The starting design is an antibody Fv modelled against a bacterial target, small redox-active disulfide protein 2.

Target sequence: MKKIQILGTGCAKCQKLAENTKQAADSLGLTYELEKITDINQIMSFGVMTTPGLAVDGKVLVTGKVPSVIDIEKMIG

Starting design: VH: QVQLQESGPGLVKPSETLSLTCSVSGASISDYFWIWIRQPAGKGLEWIGRFLPGIPAVYNPSLRSRVTMSVDTSKNQFSLKLTSVTAADTAVYYCAREGEPGSDNFAGAYWGQGTLVTVSS VL: DIQMTQSPATLSASVGDRVSITCRASQSVDKYLAWYQQKPGKAPKLLIYKASTLQSGVPSRFSGSGSGSEFTLTISSLQPDDFAIYYCQQTWEDPSTFGQGTKVEIK

The two are predicted to dock like this:
């Protein structure tokens, strides 16, 4: 089971990243748990300086951008 | 029914601090994002910042060095402070609430009536 | 910051007319675009959010369309109550920014 973390303070980009990531994970048939992390101290502990961030199992894959569903599939697949 | 009401001094001297309070009824302040917006006379709208209680506020970079937002959950109120004001800060100030969480409505769904703040000696 | 540019600045129209206002963003805002109506001495009133979703209580003659960087507010049959200033707002990126406004006035 993959742990997917969406790192952000509740912005439109953060919500779009979460939606695209869910769609990508579902399309790949992954077993995953998605967590939205909004606490700034936790976000910084991932080393993310620009939100939103996407991490899988604690490894940051994206910062500051909202990739397409297909691009996210390549990142988490 | 959600209602917002701005209050505070209508006249502030240059170099002093503008302080406003938004009183909220019909919704818990803890559950929503809250916004301050201002509008100089005869001009457009300027977003000042937004916040959710428990998360650091996000401010417009043009005002970030002078602006602070705070909340008093026991009074269901939130506040704006803007330091070192000049005539350029004269405007109608509005408080607003975003739409329901998860609705993708990050606009001002409910607005106060607005309060004019004049910066003059 | 994302700049929002509205056109036209002023629109003269008659009751019953179909009118359209455009809003262009300096970069993509996806669908996170809102439209407001403002009358003199009053707070703005939300009409449309998420580009095309009608806010509760807003008459169905108002509609929104577009995505990315170009958006349109349409009033299908202008009513006397619709003479006002209209603003768009991007809600995609902080700081949120507004267009400069479009005044709709009687021809």
């Amino acid at each position: 089971m993959k742990k997917i973390q969406i790192l952000g303070t509740g912005c439109a980009k953060c919500q779009k990243l979460a939606e695209n990531t869910k769609q990508a994970a579902d399309s790949l048939g992954l077993t995953y748990e998605l967590e939205k992390i909004t606490d700034i101290n936790q976000i910084m502990s991932f080393g993310v300086m620009t939100t939103p961030g996407l991490a899988v199992d604690g490894k940051v894959l994206v910062t500051g951008k909202v990739p397409s569903v297909i691009d996210i599939e390549k990142m988490i697949g | 029914q959600v209602q917002l009401q701005e209050s505070g001094p209508g006249l502030v001297k240059p170099s002093e601090t503008l302080s406003l309070t938004c009183s909220v009824s019909g919704a818990s302040i803890s559950d929503y994002f809250w916004i301050w917006i201002r509008q100089p006379a005869g001009k457009g709208l300027e977003w000042i910042g937004r916040f959710l209680p428990g998360i650091p506020a996000v401010y417009n970079p043009s005002l970030r060095s002078r602006v602070t937002m705070s909340v008093d959950t026991s009074k269901n109120q939130f506040s704006l402070k803007l330091t070192s004001v000049t005539a350029a800060d004269t405007a109608v100030y509005y408080c607003a609430r975003e739409g329901e969480p998860g609705s993708d409505n990050f606009a001002g769904a409910y607005w106060g009536q607005g309060t004019l703040v004049t910066v003059s000696s | 910051d994302i700049q929002m540019t509205q056109s036209p600045a002023t629109l003269s129209a008659s009751v019953g007319d179909r009118v359209s206002i455009t809003c262009r963003a300096s970069q993509s805002v996806d669908k996170y675009l809102a439209w407001y109506q403002q009358k003199p001495g009053k707070a703005p009133k939300l009409l449309i959010y998420k580009a095309s979703t009608l806010q509760s209580g807003v008459p169905s003659r108002f509609s929104g369309s577009g995505s990315g960087s170009e958006f349109t507010l349409t009033i299908s049959s202008l009513q006397p109550d619709d003479f006002a200033i209209y603003y768009c707002q991007q809600t995609w990126e902080d700081p949120s920014t507004f267009g400069q406004g479009t005044k709709v006035e009687i021809k």

Numbering runs sequentially along each chain rather than by an antibody convention, and binder residues are marked heavy or light. The structures, and every verdict on whether binding rises, falls or holds, are computed rather than measured.

The Fv sits over a target loop containing T9, G10 and C11, and the helix that follows. At the loop, heavy I55 rests against T9 and heavy R50 hydrogen-bonds to the backbone of G10. Heavy F106 covers target C11 and A12, while heavy D104 hydrogen-bonds to target Q15, close to the like charge of E19. Along the helix, light Y32 meets target A12, and light W92 spans target A12, K13 and K16, plus V66 from another loop. Salt bridges join light D30 to target K16 and light E93 to target K13.

Each trial alters the best design so far, the incumbent, and is compared with it.

Are heavy F106→W and light D94→Y likely to strengthen binding? Yes, likely. The larger tryptophan ring keeps the contacts with target C11 and A12 and extends to G10, whose lack of a side chain lets a flat ring approach the backbone. Light D94 has no steady partner, whereas the tyrosine grazes target G10 and C11. Light K31 also gains a salt bridge to target E19. Fuller coverage of the loop may explain the gain, though neither substitution can be credited alone. Both carry forward in the new incumbent.

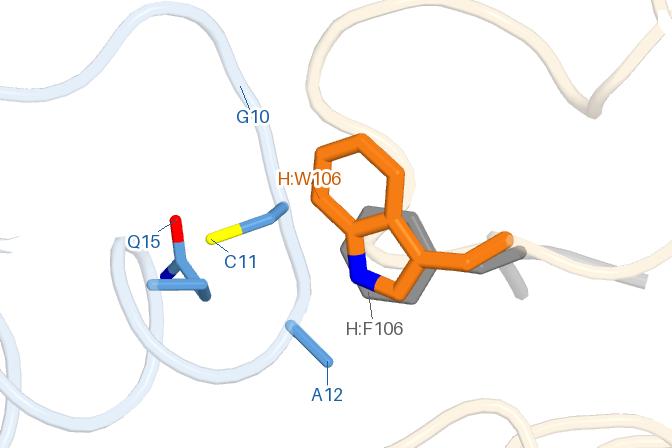
Heavy F106→W, with the old side chain gray, the new one orange, and target G10, C11, A12 and Q15 blue. These views use one predicted model apiece and draw its polar contacts as dashes; the text counts only contacts that most of the models share.

Heavy G54→E with heavy D104→N: good idea or bad idea for binding? Bad idea; predicted binding drops sharply, and the incumbent stays. Heavy G54 only brushes target I40, and heavy D104 lies against target Q15. Asparagine should ease repulsion from target E19, but any benefit may be outweighed by putting a larger, charged residue in place of a flexible glycine. The variant cannot be placed reliably, so its own contacts are unknown.

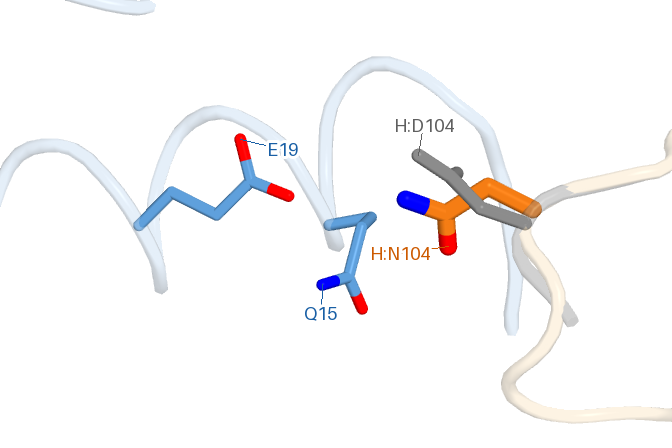
Heavy D104→N, laid onto the earlier design's pose beside target Q15 and E19.

Is binding to the target lower or higher after heavy R50→K and heavy D104→N? Much lower, by prediction, so neither is kept. Lysine preserves the positive charge but is shorter than arginine and lacks its flat array of hydrogen-bond donors, so it may miss the backbone of target G10. No dependable structure confirms this, and the asparagine, shared with the previous trial, could also be responsible.

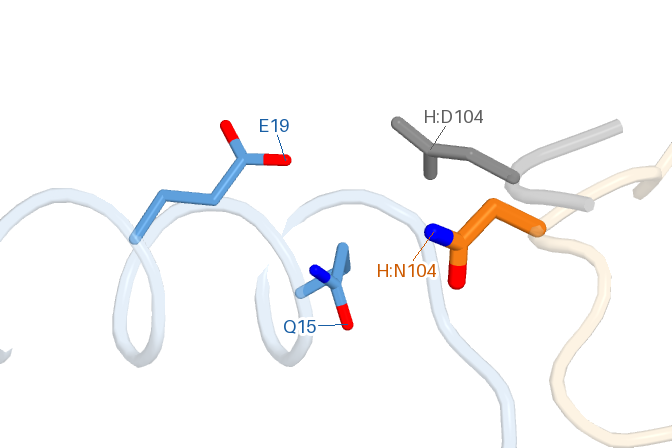
Heavy D104→N, shown with target Q15 and E19.

What are heavy R50→L and light Y32→S likely to do to binding? Likely diminish it greatly, leaving the incumbent in place. Leucine's side chain cannot donate the hydrogen bond to target G10, and serine lacks the ring that lies against target A12. The variant's position is uncertain, but both chains plausibly lose a foothold at once.

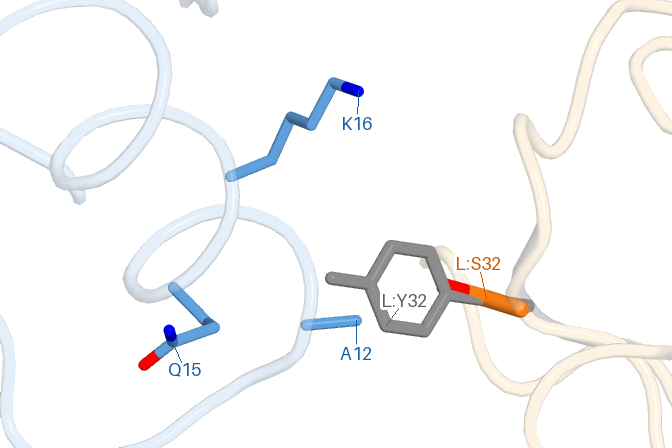
Light Y32→S, overlaid on the earlier pose with target A12, Q15 and K16.

Is binding enhanced by the variant with light D30→E and light Y32→F? No, it is predicted to be greatly diminished, and the pair is dropped. Both substitutions look conservative, yet no trustworthy arrangement emerges. Glutamate's extra carbon may misalign the salt bridge to target K16, while phenylalanine keeps a ring for target A12 but loses the hydroxyl. The known contacts do not readily explain so large a loss.

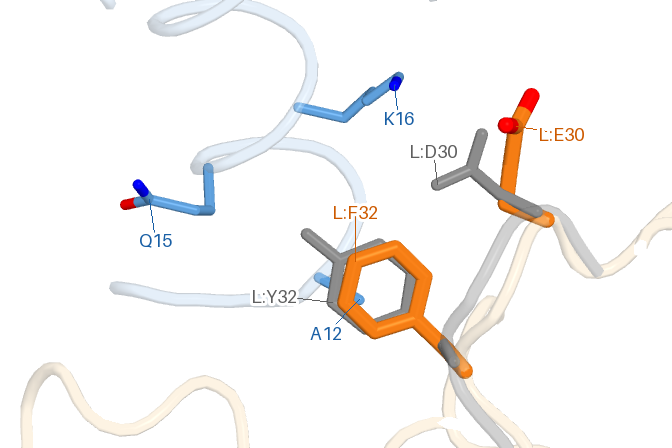
Light Y32→F and light D30→E, shown with target A12, Q15 and K16.

Are light D30→R and light Y32→L likely to strengthen binding? No, they probably weaken it severely, and the incumbent stands. Arginine puts a positive charge where aspartate pairs with target K16, and leucine replaces the flat ring at target A12 with a branched chain. Repulsion and a poorer fit could explain the predicted loss, although the new contacts remain unresolved.

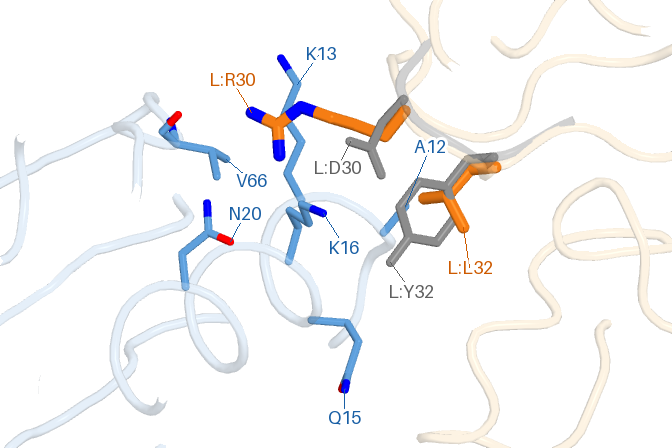
Light D30→R and light Y32→L, laid onto the earlier pose among target residues including A12, K13, Q15 and K16.

How about heavy D104→S with light Y32→E: good or bad for binding? Bad; computed binding falls steeply, so neither carries forward. Serine removes the charge near target E19 but offers less surface to Q15. Glutamate brings a charge to target A12, whose methyl group cannot compensate it for lost water. Either could hurt, and the modelled complex is too uncertain to distinguish them.

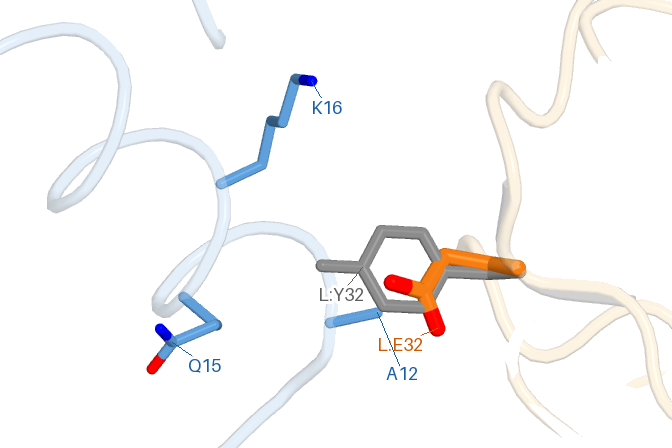
Light Y32→E, superimposed on the earlier pose near target A12, Q15 and K16.

Is binding lower or higher after heavy W106→V and light D30→Q? It is predicted to be far lower, and the incumbent is unchanged. Valine is probably too small to cover target G10, C11 and A12 as tryptophan does. Glutamine can hydrogen-bond but, being neutral, cannot form a salt bridge with target K16. Where this variant would sit is unclear.

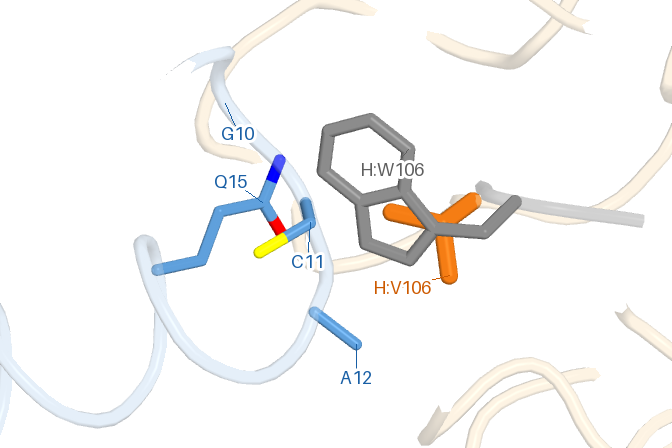
Heavy W106→V, shown with target G10, C11, A12 and Q15.

What are heavy F33→L and heavy G54→S likely to do to binding? They are expected to reduce it sharply, so both are discarded. In the incumbent, heavy F33 lies against target G10, and leucine may match that exposed backbone less well than a ring. Serine, though small, could restrict the binder's loop near target I40. Without a reliable placement, both explanations remain tentative.

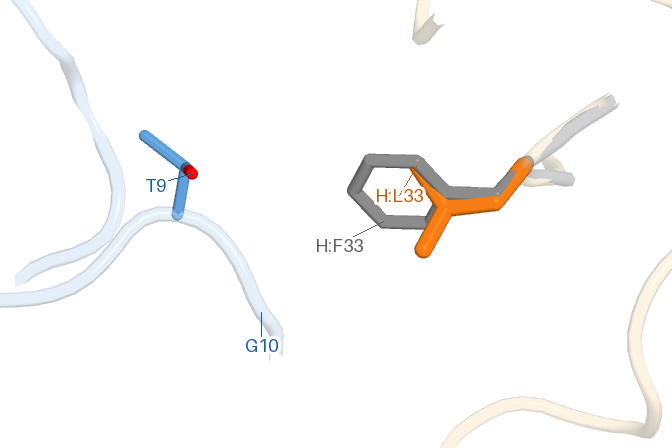
Heavy F33→L, laid onto the earlier pose beside target T9 and G10.

Is binding enhanced by the variant with heavy R50→E and heavy D104→Y? No, modelled binding is greatly diminished, and the incumbent remains. Glutamate cannot replace arginine as a hydrogen-bond donor to target G10. Tyrosine removes the like charge near target E19, but its bulk may crowd Q15. No credible pose is available to check either idea.

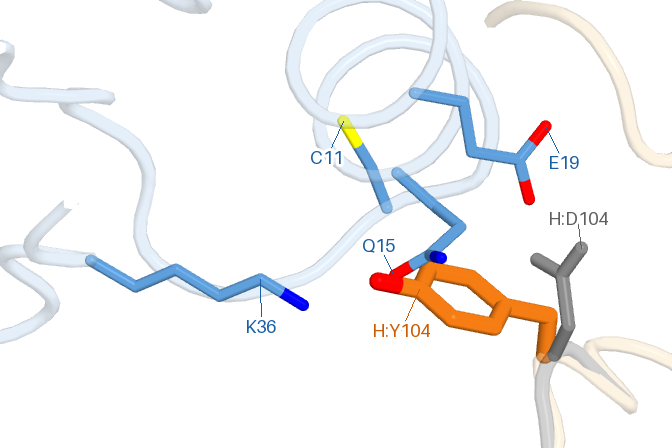
Heavy D104→Y, overlaid on the earlier pose with target C11, Q15, E19 and K36.

Are heavy F33→W and light K31→E likely to strengthen binding? Yes, they are predicted to. The aromatic contact shifts from target G10 to T9, where the broader tryptophan may fit better. Light K31's salt bridge to target E19 is lost, and the glutamate makes only glancing contact with target K16, though its charge may suit that lysine's surroundings. The lost bridge thus appears dispensable here, but the two contributions cannot be separated. Both substitutions join the incumbent.

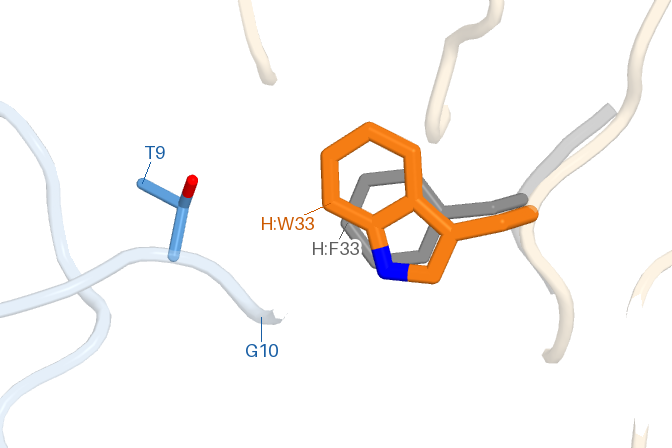
Heavy F33→W, shown with target T9 and G10.

Light D30→G with light Y32→D: good idea or bad idea for binding? Bad idea; predicted binding plunges, and neither is kept. Glycine has no side chain to pair with target K16, and aspartate trades the ring at target A12 for a small charged group. Moving the acid along the loop apparently cannot compensate, though the variant's placement is unsettled.

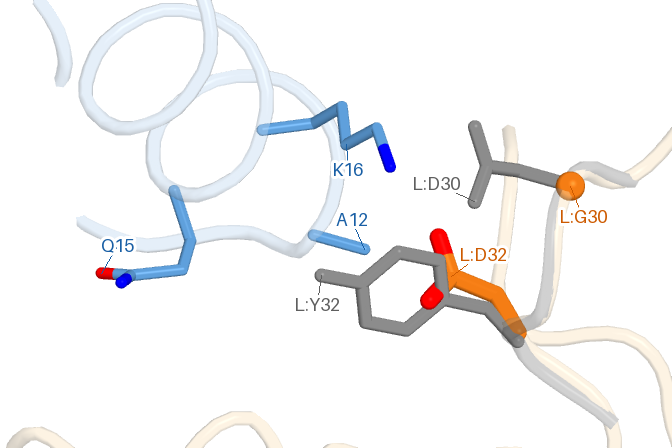
Light Y32→D and light D30→G, laid onto the earlier pose with target A12, Q15 and K16.

Is binding lower or higher after heavy R50→P and light E93→F? Far lower, as computed, so the incumbent holds. Proline cannot supply arginine's hydrogen bond to target G10 and may distort the binder's backbone. Phenylalanine might still lie along target K13, but cannot form glutamate's salt bridge to it. These are inferences, since the new contacts are undetermined.

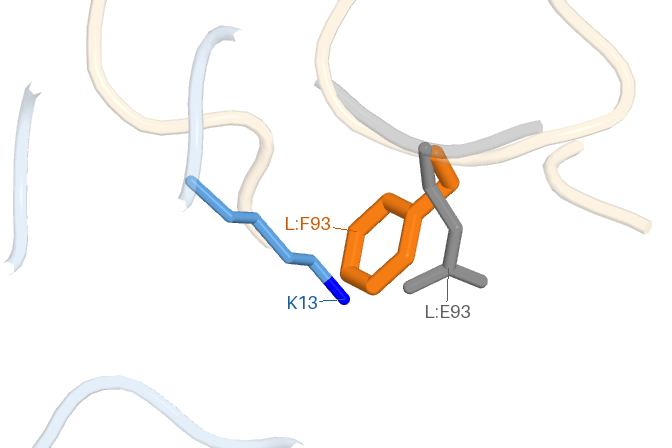
Light E93→F, superimposed on the earlier pose beside target K13.

What are heavy W106→E and light Y32→F likely to do to binding? They are predicted to diminish it greatly, and both are set aside. The Fv adopts a different pose. Instead of covering target G10, C11 and A12, heavy position 106 now forms a salt bridge with target K13. The phenylalanine retains tyrosine's contact with target A12 and adds K13 and K16. These new contacts seemingly cannot make up for losing the tryptophan and the original fit.

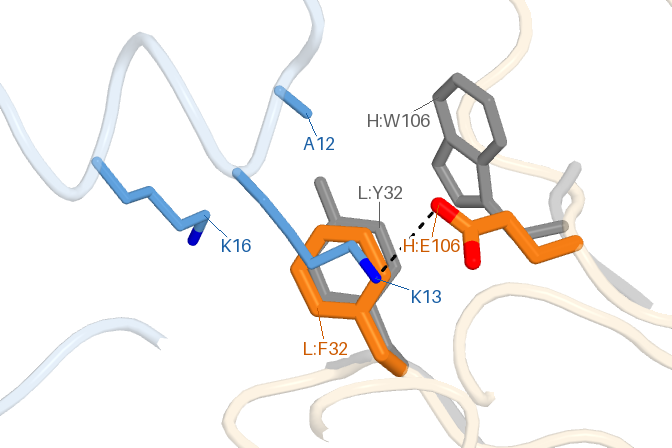
Light Y32→F and heavy W106→E, with the old binder laid onto the new pose beside target A12, K13 and K16.

Is binding enhanced by the variant with heavy D104→P and light Y32→A? No, it is predicted to be much weaker, so the incumbent is retained. Proline removes the charge near target E19 but may reshape the heavy-chain loop facing target Q15. Alanine offers target A12 much less surface than tyrosine does. With no reliable model of the complex, the cause stays open.

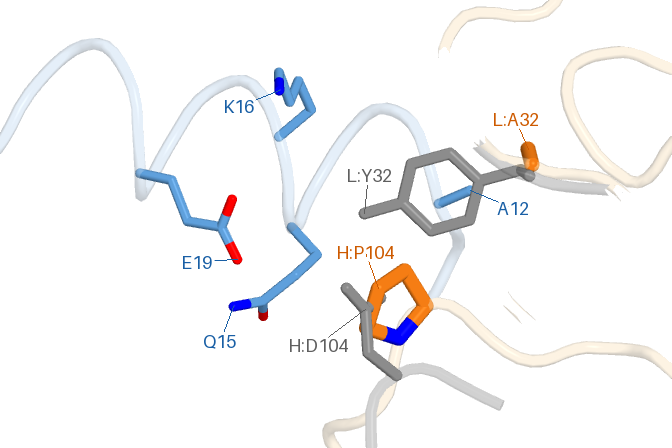
Heavy D104→P and light Y32→A, overlaid on the earlier pose with target A12, Q15, K16 and E19.

The best design overall carries heavy F33→W, heavy F106→W, light K31→E and light D94→Y. It is predicted to bind far better than the starting design, with moderate confidence in its modelled interface.

Final design: VH: QVQLQESGPGLVKPSETLSLTCSVSGASISDYWWIWIRQPAGKGLEWIGRFLPGIPAVYNPSLRSRVTMSVDTSKNQFSLKLTSVTAADTAVYYCAREGEPGSDNWAGAYWGQGTLVTVSS VL: DIQMTQSPATLSASVGDRVSITCRASQSVDEYLAWYQQKPGKAPKLLIYKASTLQSGVPSRFSGSGSGSEFTLTISSLQPDDFAIYYCQQTWEYPSTFGQGTKVEIK

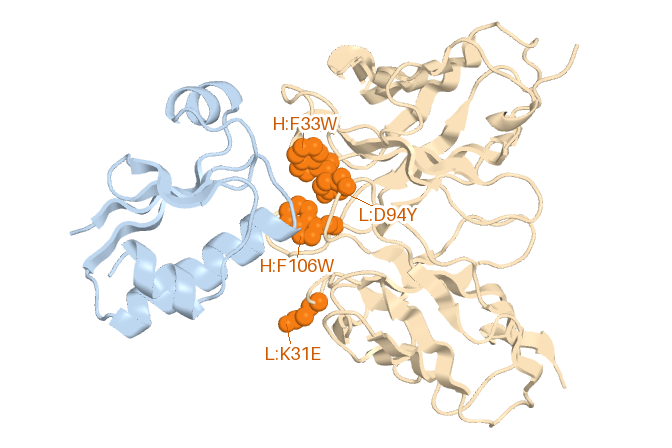
The whole final complex, with the target pale blue, the binder pale orange, and side chains that differ from the start as orange spheres.

Against this target, the predictions favor broad aromatic side chains over the stretch from T9 to A12. Heavy W33 joins heavy I55 at target T9, heavy W106 covers target G10 through A12, and light Y94 meets target C11. Light Y32 and W92 continue the coverage onto the helix. Around these rings, the favored design keeps heavy R50 as a donor to the target's G10 backbone, and the acids light D30 and E93 opposite target K16 and K13.

The predictions argue against shrinking or charging those rings, removing those polar partners, or enlarging heavy G54. Heavy D104 also seems best retained despite nearby target E19, and even conservative replacements at light D30 and Y32 deserve caution. Because every trial pairs two substitutions, these preferences describe combinations more securely than any single position.